# Designing a Minibinder Against a Nucleotidyl Transferase Domain

The target was the polymerase nucleotidyl transferase domain-containing protein from a Methanophagales archaeon, possibly as one domain of a longer chain. The binder was a 68-residue helical minibinder. Every structure and every outcome below was computed, not measured, and only experiments could confirm them.

Target sequence: MPIYNELASIILKTEGVAKELQDSLSEIGVEAAFIYGSFASGKAGIDSDIDVFIIGEGNEDELIIKIREAERRLSREINYVLFTAKEFKRRERNKDPFVLNVLKEPKSMLVGDLSDLR

Starting design: MTYAEEVDELYREYRARLLAARPGEKEAIFNALLKDLNRARREHGGISAPSPERAKRYRRELRELVEQ

In its modelled pose, the starting design met the target through its second and third helices. On helix 2, the binder's F30, N31 and L34 lay against a target helix around I64 and R68. E27 formed a salt bridge with the target's R68, and K35 formed one with D61. Further along, N38 hydrogen-bonded to E60 and to the backbone of L82, at the edge of a target strand running from I78 to F83. R41 rested on V81, while R42 reached the backbone of L82 and paired with E87.

Helix 3 was strongly basic and faced acidic residues. K56 paired with D51, R59 with E71 and E77, R60 with D49 and E77, and R63 with E77, although R63 also sat near the like-charged R68. The surface thus offered a nonpolar patch around I64 and V81, a cluster of acids, and a few basic residues.

Each candidate below was compared with the baseline, meaning the best design up to that point.

## 1. R63->L

The substitution replaced a basic residue on helix 3 with a nonpolar one. The candidate scored about level with the baseline, which stayed in place. R63 had paired with the target's E77 while sitting near R68; L63 lost the salt bridge and kept only a marginal contact with R68. Small contacts made by K35, R42 and R59 also disappeared. Losing an attraction and a repulsion together may have roughly balanced out.

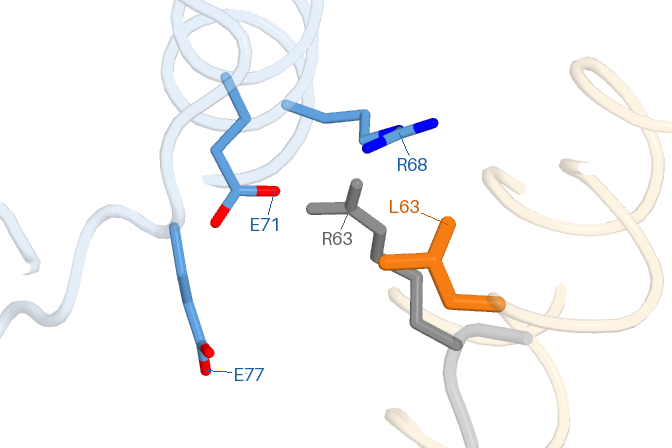
R63->L in close-up, with the old side chain in gray, the new one in orange and the target's R68, E71 and E77 in blue. Here and below, any dashes link polar atoms that lie close in one sampled model; the discussion ignores those that don't recur across predictions.

## 2. N31->R, E43->Q and R63->G

Two substitutions fell on helix 2 and one on helix 3. Together they were predicted to weaken binding severely, and the baseline was kept. N31 had rested on the target's I64, E43 had only grazed R91, and R63 had paired with E77. The model found no dependable placement for the candidate, so there were no new contacts to compare. Glycine cannot replace the charge of R63, which may have contributed, but the three effects could not be separated.

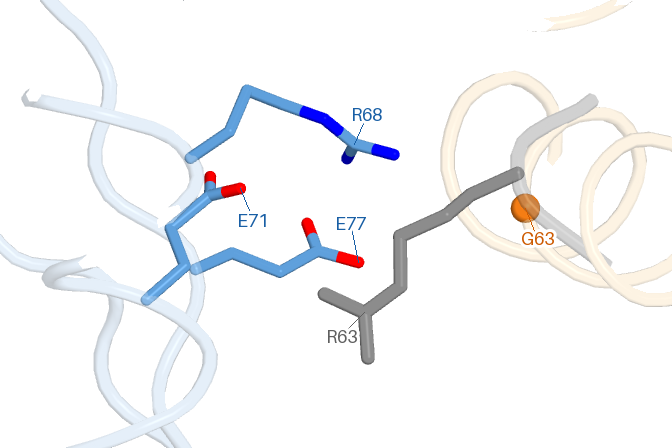
R63->G, with the variant laid onto the earlier design's pose beside the target's R68, E71 and E77.

## 3. E27->Y and R63->K

This candidate exchanged an acid for an aromatic residue on helix 2 and one basic residue for another on helix 3. It ranked far below the baseline, which was retained. E27 had formed a salt bridge with the target's R68, and R63 one with E77. Again the predicted complex was too uncertain to read. Tyrosine lacks the negative charge that had faced R68, whereas lysine keeps the positive charge of R63, so the loss at 27 is the easier one to suspect, though it was not isolated.

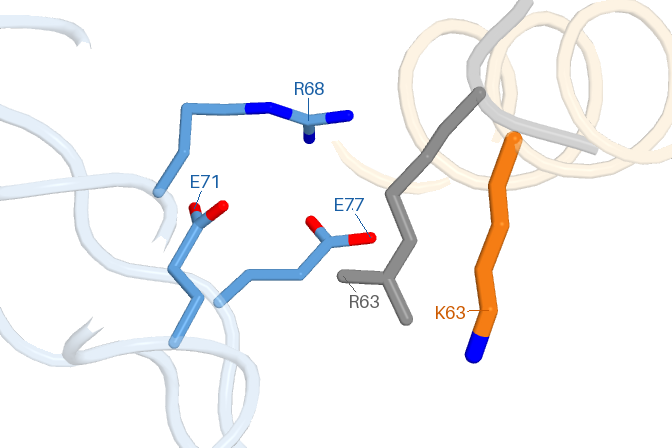
R63->K, with the variant laid onto the earlier design's pose beside the target's R68, E71 and E77.

## 4. K35->E and S48->L

Here a helix 2 lysine became an acid, and a loop serine became leucine. Predicted affinity decreased sharply, leaving the baseline unchanged. K35 had contacted the target's E60 and I64 and paired with D61; S48 had no lasting contact with the target. The candidate gave no reliable pose. A negative charge at 35 would face two acids, E60 and D61, so repulsion is a plausible cause, although S48->L came along with it.

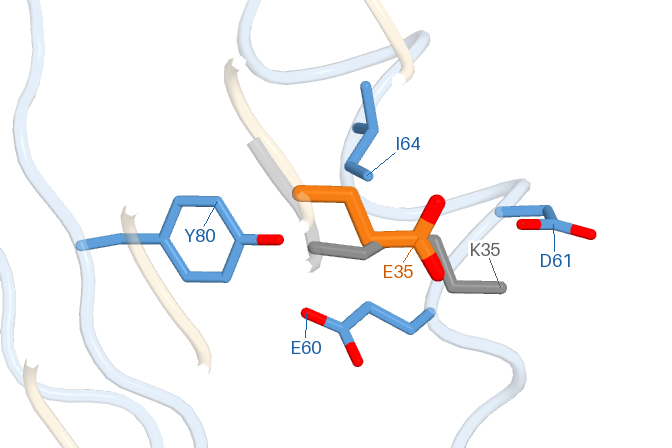
K35->E in close-up beside the target's E60, D61, I64 and Y80.

## 5. Y58->H

This substitution lay on helix 3, at a position with no lasting target contact. The candidate was superior by the score and became the new baseline. H58 did not touch the target either; the differences appeared elsewhere. R41 gained contact with the target's N79 and a hydrogen bond to the backbone of Y80, and R42 reached V81. Against that, K56 lost its salt bridge with D51 and its contact with N79, and R60 lost its pairing with D49. These mixed changes do not clearly explain the gain.

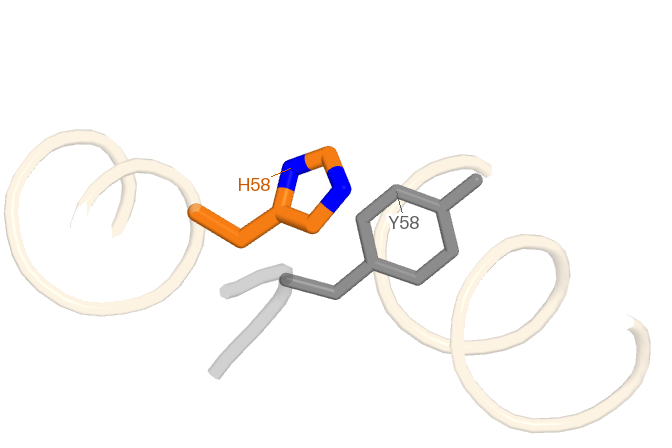
Y58->H in close-up, where no target residue is close enough to be drawn.

## 6. N31->R

With H58 now in the baseline, a neutral helix 2 residue was replaced by a basic one. The candidate scored far below the baseline and was not adopted. N31 had rested on the target's I64 and hydrogen-bonded to R68. No trustworthy pose emerged for R31. A larger, positively charged side chain near R68 may have been hard to accommodate in the existing arrangement.

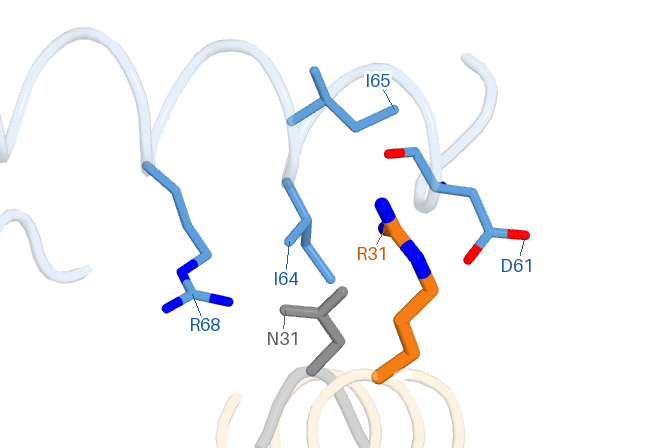
N31->R, with the variant laid onto the earlier design's pose beside the target's D61, I64, I65 and R68.

## 7. L34->F

A nonpolar helix 2 side chain gave way to a larger aromatic one. This was predicted to impair binding, clearly though not drastically, so the baseline stood. L34 had touched the target's I64 and R68; F34 kept both and added Y80. The contact list therefore does not account for the decline. The extra bulk may simply have fitted less well.

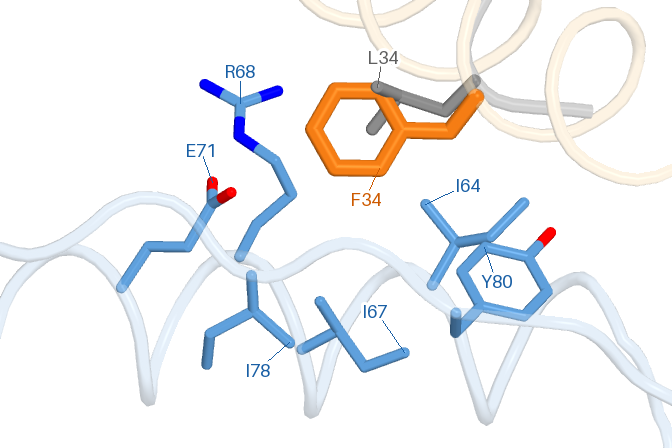
L34->F in close-up beside the target's I64, I67, R68, E71, I78 and Y80.

## 8. V7->I, N38->G and R63->L

The three substitutions were spread over helices 1, 2 and 3. The candidate was far inferior by the score, and the baseline remained. V7 made no lasting target contact before or after. N38 had hydrogen-bonded to the target's E60 and to the backbone of L82 while touching Y80 and V81; G38 merely grazed I64. L63 lost the salt bridge with E77. The binder also shifted, with R42 now pairing with E60 and E27 with R72. Glycine has no polar side chain to replace asparagine's, a likely part of the loss, but the substitutions were not tested apart.

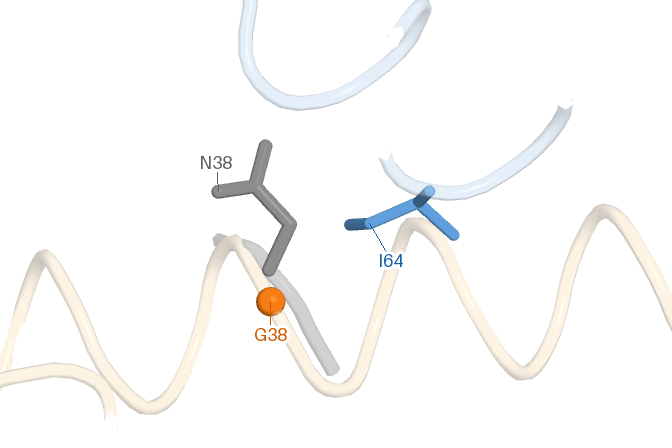
N38->G, with the old binder laid onto the new pose beside the target's I64.

## 9. N31->R and R63->L

One basic residue was added on helix 2 and another removed from helix 3. The pair was predicted to weaken binding greatly, and the baseline was retained. N31 had contacted the target's I64 and R68, and R63 had paired with E77. No dependable pose was produced. Since N31->R alone had fared just as poorly in this baseline, it may be enough to explain the result; removing the positive charge at 63 did not rescue it.

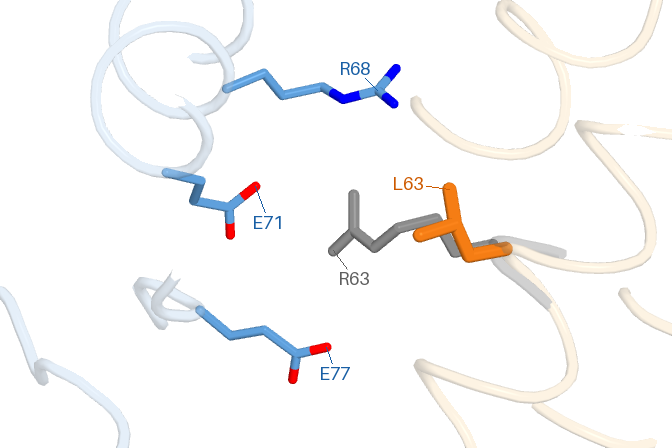
R63->L, with the variant laid onto the earlier design's pose beside the target's R68, E71 and E77.

## 10. K56->R

One basic residue replaced another near the start of helix 3. Predicted affinity was essentially unchanged, and the baseline was kept. K56 had touched the target's D47, hydrogen-bonded to its backbone and paired with D49. R56 retained only the contact with D47. Keeping a positive charge among acidic residues may have limited the cost of the lost interactions.

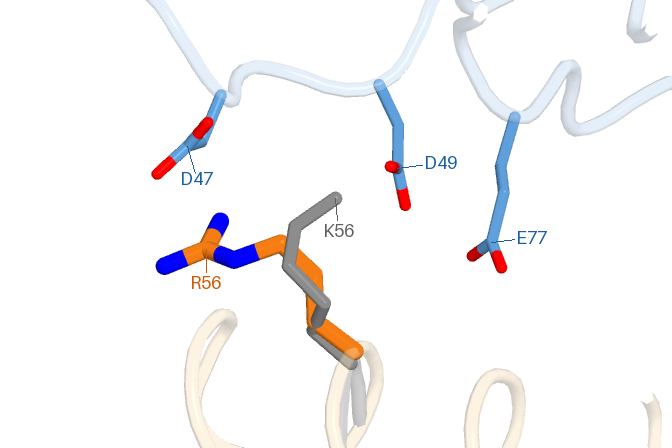
K56->R in close-up beside the target's D47, D49 and E77.

## 11. N31->R and G45->P

A basic residue on helix 2 was combined with proline in the following loop. The candidate scored level with the baseline and did not replace it. This time the pose was readable, but shifted. R31 lay against the target's I64 and I65, near the like-charged R72, and P45 touched R91. L34 gained a backbone hydrogen bond to Y80, while R41 left N79, Y80 and V81 for F98. The new nonpolar contacts may have offset the lost ones; the part played by P45 is unresolved.

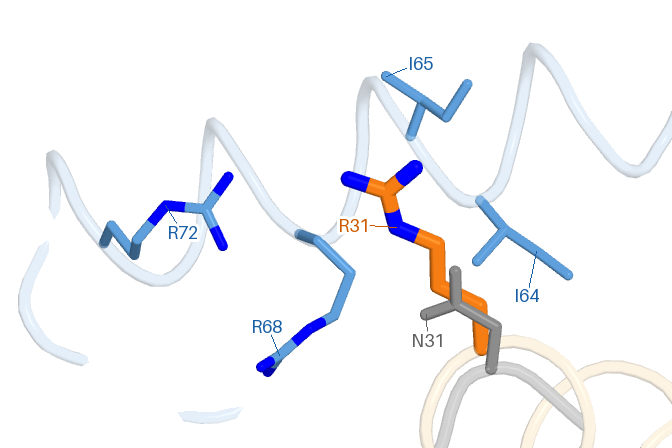
N31->R in close-up beside the target's I64, I65, R68 and R72.

## 12. N31->R, K35->R and R41->I

All three substitutions lay on helix 2. Together they were predicted to improve binding, and the candidate became the new baseline. In a shifted pose, R31 again lay along the target's I64 and I65 near R72. R35 kept the salt bridge with D61 but lost contact with E60 and I64. R41 had contacted N79 and V81 and hydrogen-bonded to the backbone of Y80; I41 touched V81 and F83, with its backbone hydrogen-bonded to R91. E27 added a salt bridge with R72, although R42 lost contacts with V81 and L82. A nonpolar side chain suits V81 and F83, a likely benefit, but the credit belongs to the set.

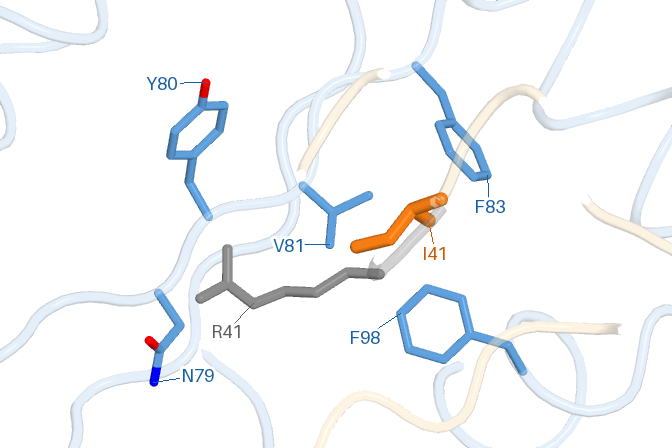
R41->I in close-up beside the target's N79, Y80, V81, F83 and F98.

## 13. R63->L

The substitution from the first trial was repeated in the new baseline. Here it was predicted to impair binding badly, and the baseline held. L63 lost the salt bridge with the target's E77, as before. In addition, N38 lost contact with L82, and I41 lost both F83 and its backbone hydrogen bond to R91. R42 and R59 gained minor interactions. Because the same exchange had been nearly neutral earlier, losing the E77 pairing cannot be the whole explanation; the losses around I41 may have mattered too.

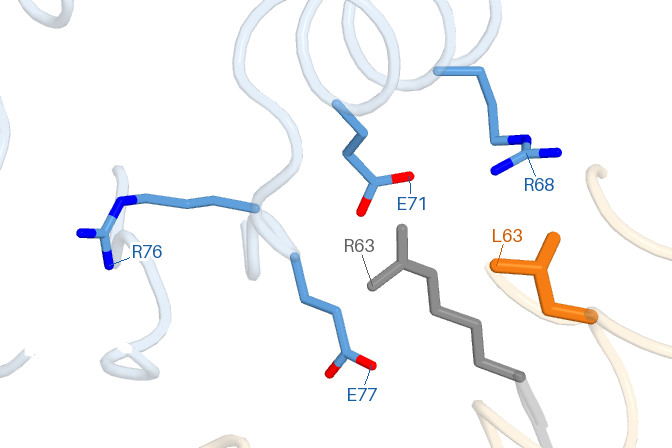
R63->L in close-up beside the target's R68, E71, R76 and E77.

## 14. E43->Q and P52->M

An acid at the end of helix 2 became neutral, and a proline on helix 3 became methionine. The candidate scored above the baseline and took its place. Q43, like E43, only grazed the target's R91, and M52 kept the contact that P52 had made with F98. A49 lost its contact with P97, and R63 no longer sat close to R68. The listed contacts explain little. Nonpolar methionine is at least compatible with aromatic F98, but neither substitution was isolated.

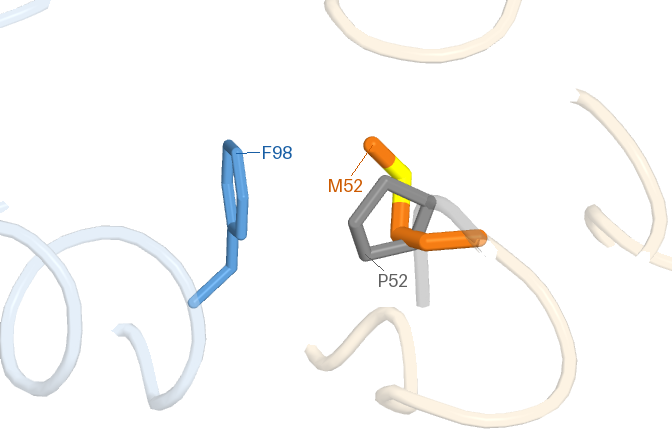
P52->M in close-up beside the target's F98.

## 15. N38->I and I41->S

On helix 2, a polar residue became nonpolar and a nonpolar one became polar. The candidate was far inferior by the score, and the baseline was unchanged. N38 had hydrogen-bonded to the target's E60 and to the backbone of L82; I38 touched E60, I64, Y80 and L82 without those bonds. S41 gained a hydrogen bond to the backbone of L82 but lost F83 and the backbone bond to R91. The pose shifted, and E27 lost R72. The two exchanges probably mismatched polarity at both positions, though their shares are unknown.

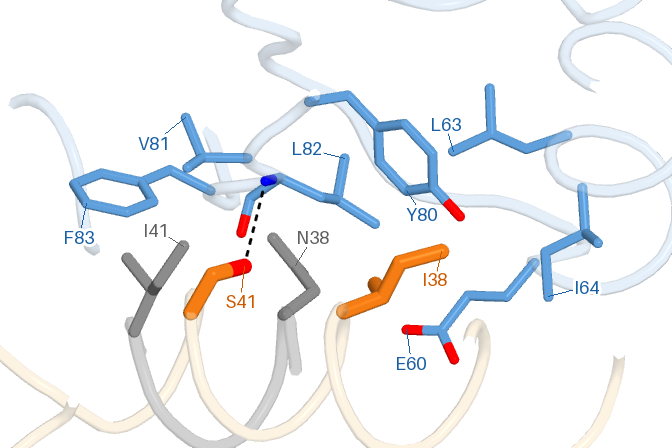
N38->I and I41->S in close-up beside the target's E60, L63, I64, Y80, V81, L82 and F83.

## 16. F30->V, R35->A and R60->L

Two substitutions on helix 2 and one on helix 3 trimmed an aromatic residue and removed two basic ones. Predicted affinity decreased steeply, and the baseline stayed. F30 had rested on the target's R68, R35 had paired with D61, and R60 had paired with D49 and E77. No reliable pose remained to compare. Loss of two positive charges facing acids is a reasonable suspect, but the design does not separate it from F30->V.

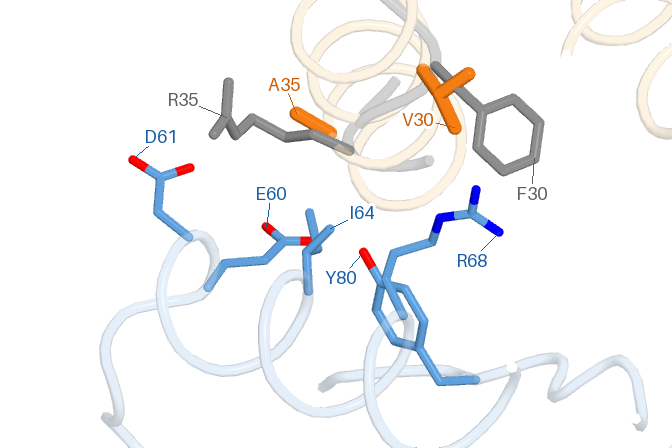
F30->V and R35->A, with the variant laid onto the earlier design's pose beside the target's E60, D61, I64, R68 and Y80.

## 17. R35->Y

A basic helix 2 residue was replaced by an aromatic one. The score barely distinguished the candidate from the baseline, which was kept. R35 had paired with the target's D61; Y35 gave that up and lay against E60 and I64 instead. R63 also moved back near the like-charged R68. Contact between the aromatic side chain and nonpolar I64 may have made up for the missing salt bridge.

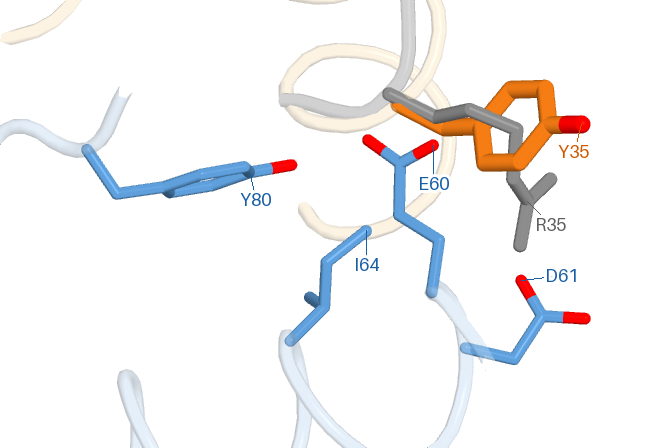
R35->Y in close-up beside the target's E60, D61, I64 and Y80.

## 18. F30->Y and L62->F

One aromatic residue replaced another on helix 2, and a leucine on helix 3 became phenylalanine. The candidate ranked below the baseline by a clear but moderate margin and was not carried forward. Y30 still rested on the target's R68, L62 and F62 both lacked lasting target contact, and E67 even gained a salt bridge with R68. The contacts do not explain the decline.

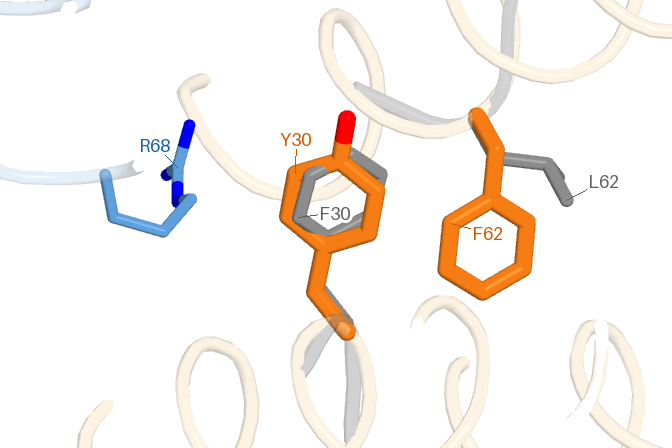
F30->Y and L62->F in close-up beside the target's R68.

## 19. L34->F, K56->V and R63->H

This candidate enlarged a nonpolar residue on helix 2 and replaced two basic residues on helix 3. It was predicted to bind far more weakly than the baseline, which was retained. L34 had touched the target's I64 and R68, with a backbone hydrogen bond to Y80; K56 had paired with D51 and R63 with E77. The predicted pose was too uncertain to interpret. Valine cannot supply the positive charge that had faced D51, one possible contributor among three.

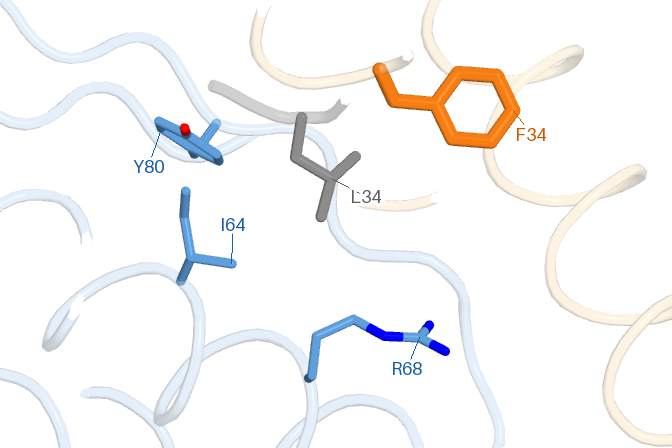
L34->F, with the variant laid onto the earlier design's pose beside the target's I64, R68 and Y80.

## The best design and what this target wants

The best design overall was the candidate from trial 14, which carried N31->R, K35->R, R41->I, E43->Q, P52->M and Y58->H. It scored far above the starting design.

Best design: MTYAEEVDELYREYRARLLAARPGEKEAIFRALLRDLNRAIRQHGGISAPSMERAKRHRRELRELVEQ

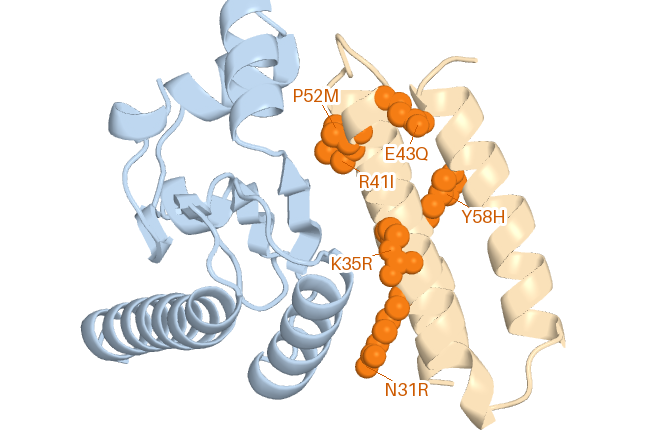
The whole complex, with the target in pale blue, the binder in pale orange and the side chains that differ from the starting design as orange spheres.

The predictions favor a binder that matches this surface region by region. Against the target's E60, D61 and I64, position 35 accepted a basic residue or tyrosine, while the candidate carrying glutamate there failed. Position 34 favors leucine: phenylalanine lowered the score on its own. Position 38 appears to need asparagine's polar side chain, facing E60 and the backbone of L82; both candidates that lost it did far worse, though each carried other changes. Position 41 sits against V81 and F83, where isoleucine was part of an improvement and serine part of a large decline.

On helix 3, basic residues at 56, 59, 60 and 63 face D49, D51, E71 and E77. Lysine and arginine were nearly interchangeable at 56. Removing charge at 60 or 56 occurred only in combinations that failed, so those lessons are suggestive. At 63, leucine was neutral in the starting design but costly later, which makes arginine the safer choice. Nonpolar methionine at 52 is compatible with F98.

Near R68 and R72, E27 offers a complementary acid, and its one replacement failed alongside another change. Phenylalanine at 30 is also best left alone, with the same caution about combined substitutions. Arginine at 31 depended on its surroundings: it failed alone, yet was tolerated or part of a gain when the binder shifted and it lay along I64 and I65.

The main things to avoid, then, are acids facing E60 and D61, lost positive charge opposite the acidic cluster, and extra bulk at 34. The histidine at 58 is a reminder that a residue can accompany a better prediction without touching the target, for reasons the contacts do not reveal.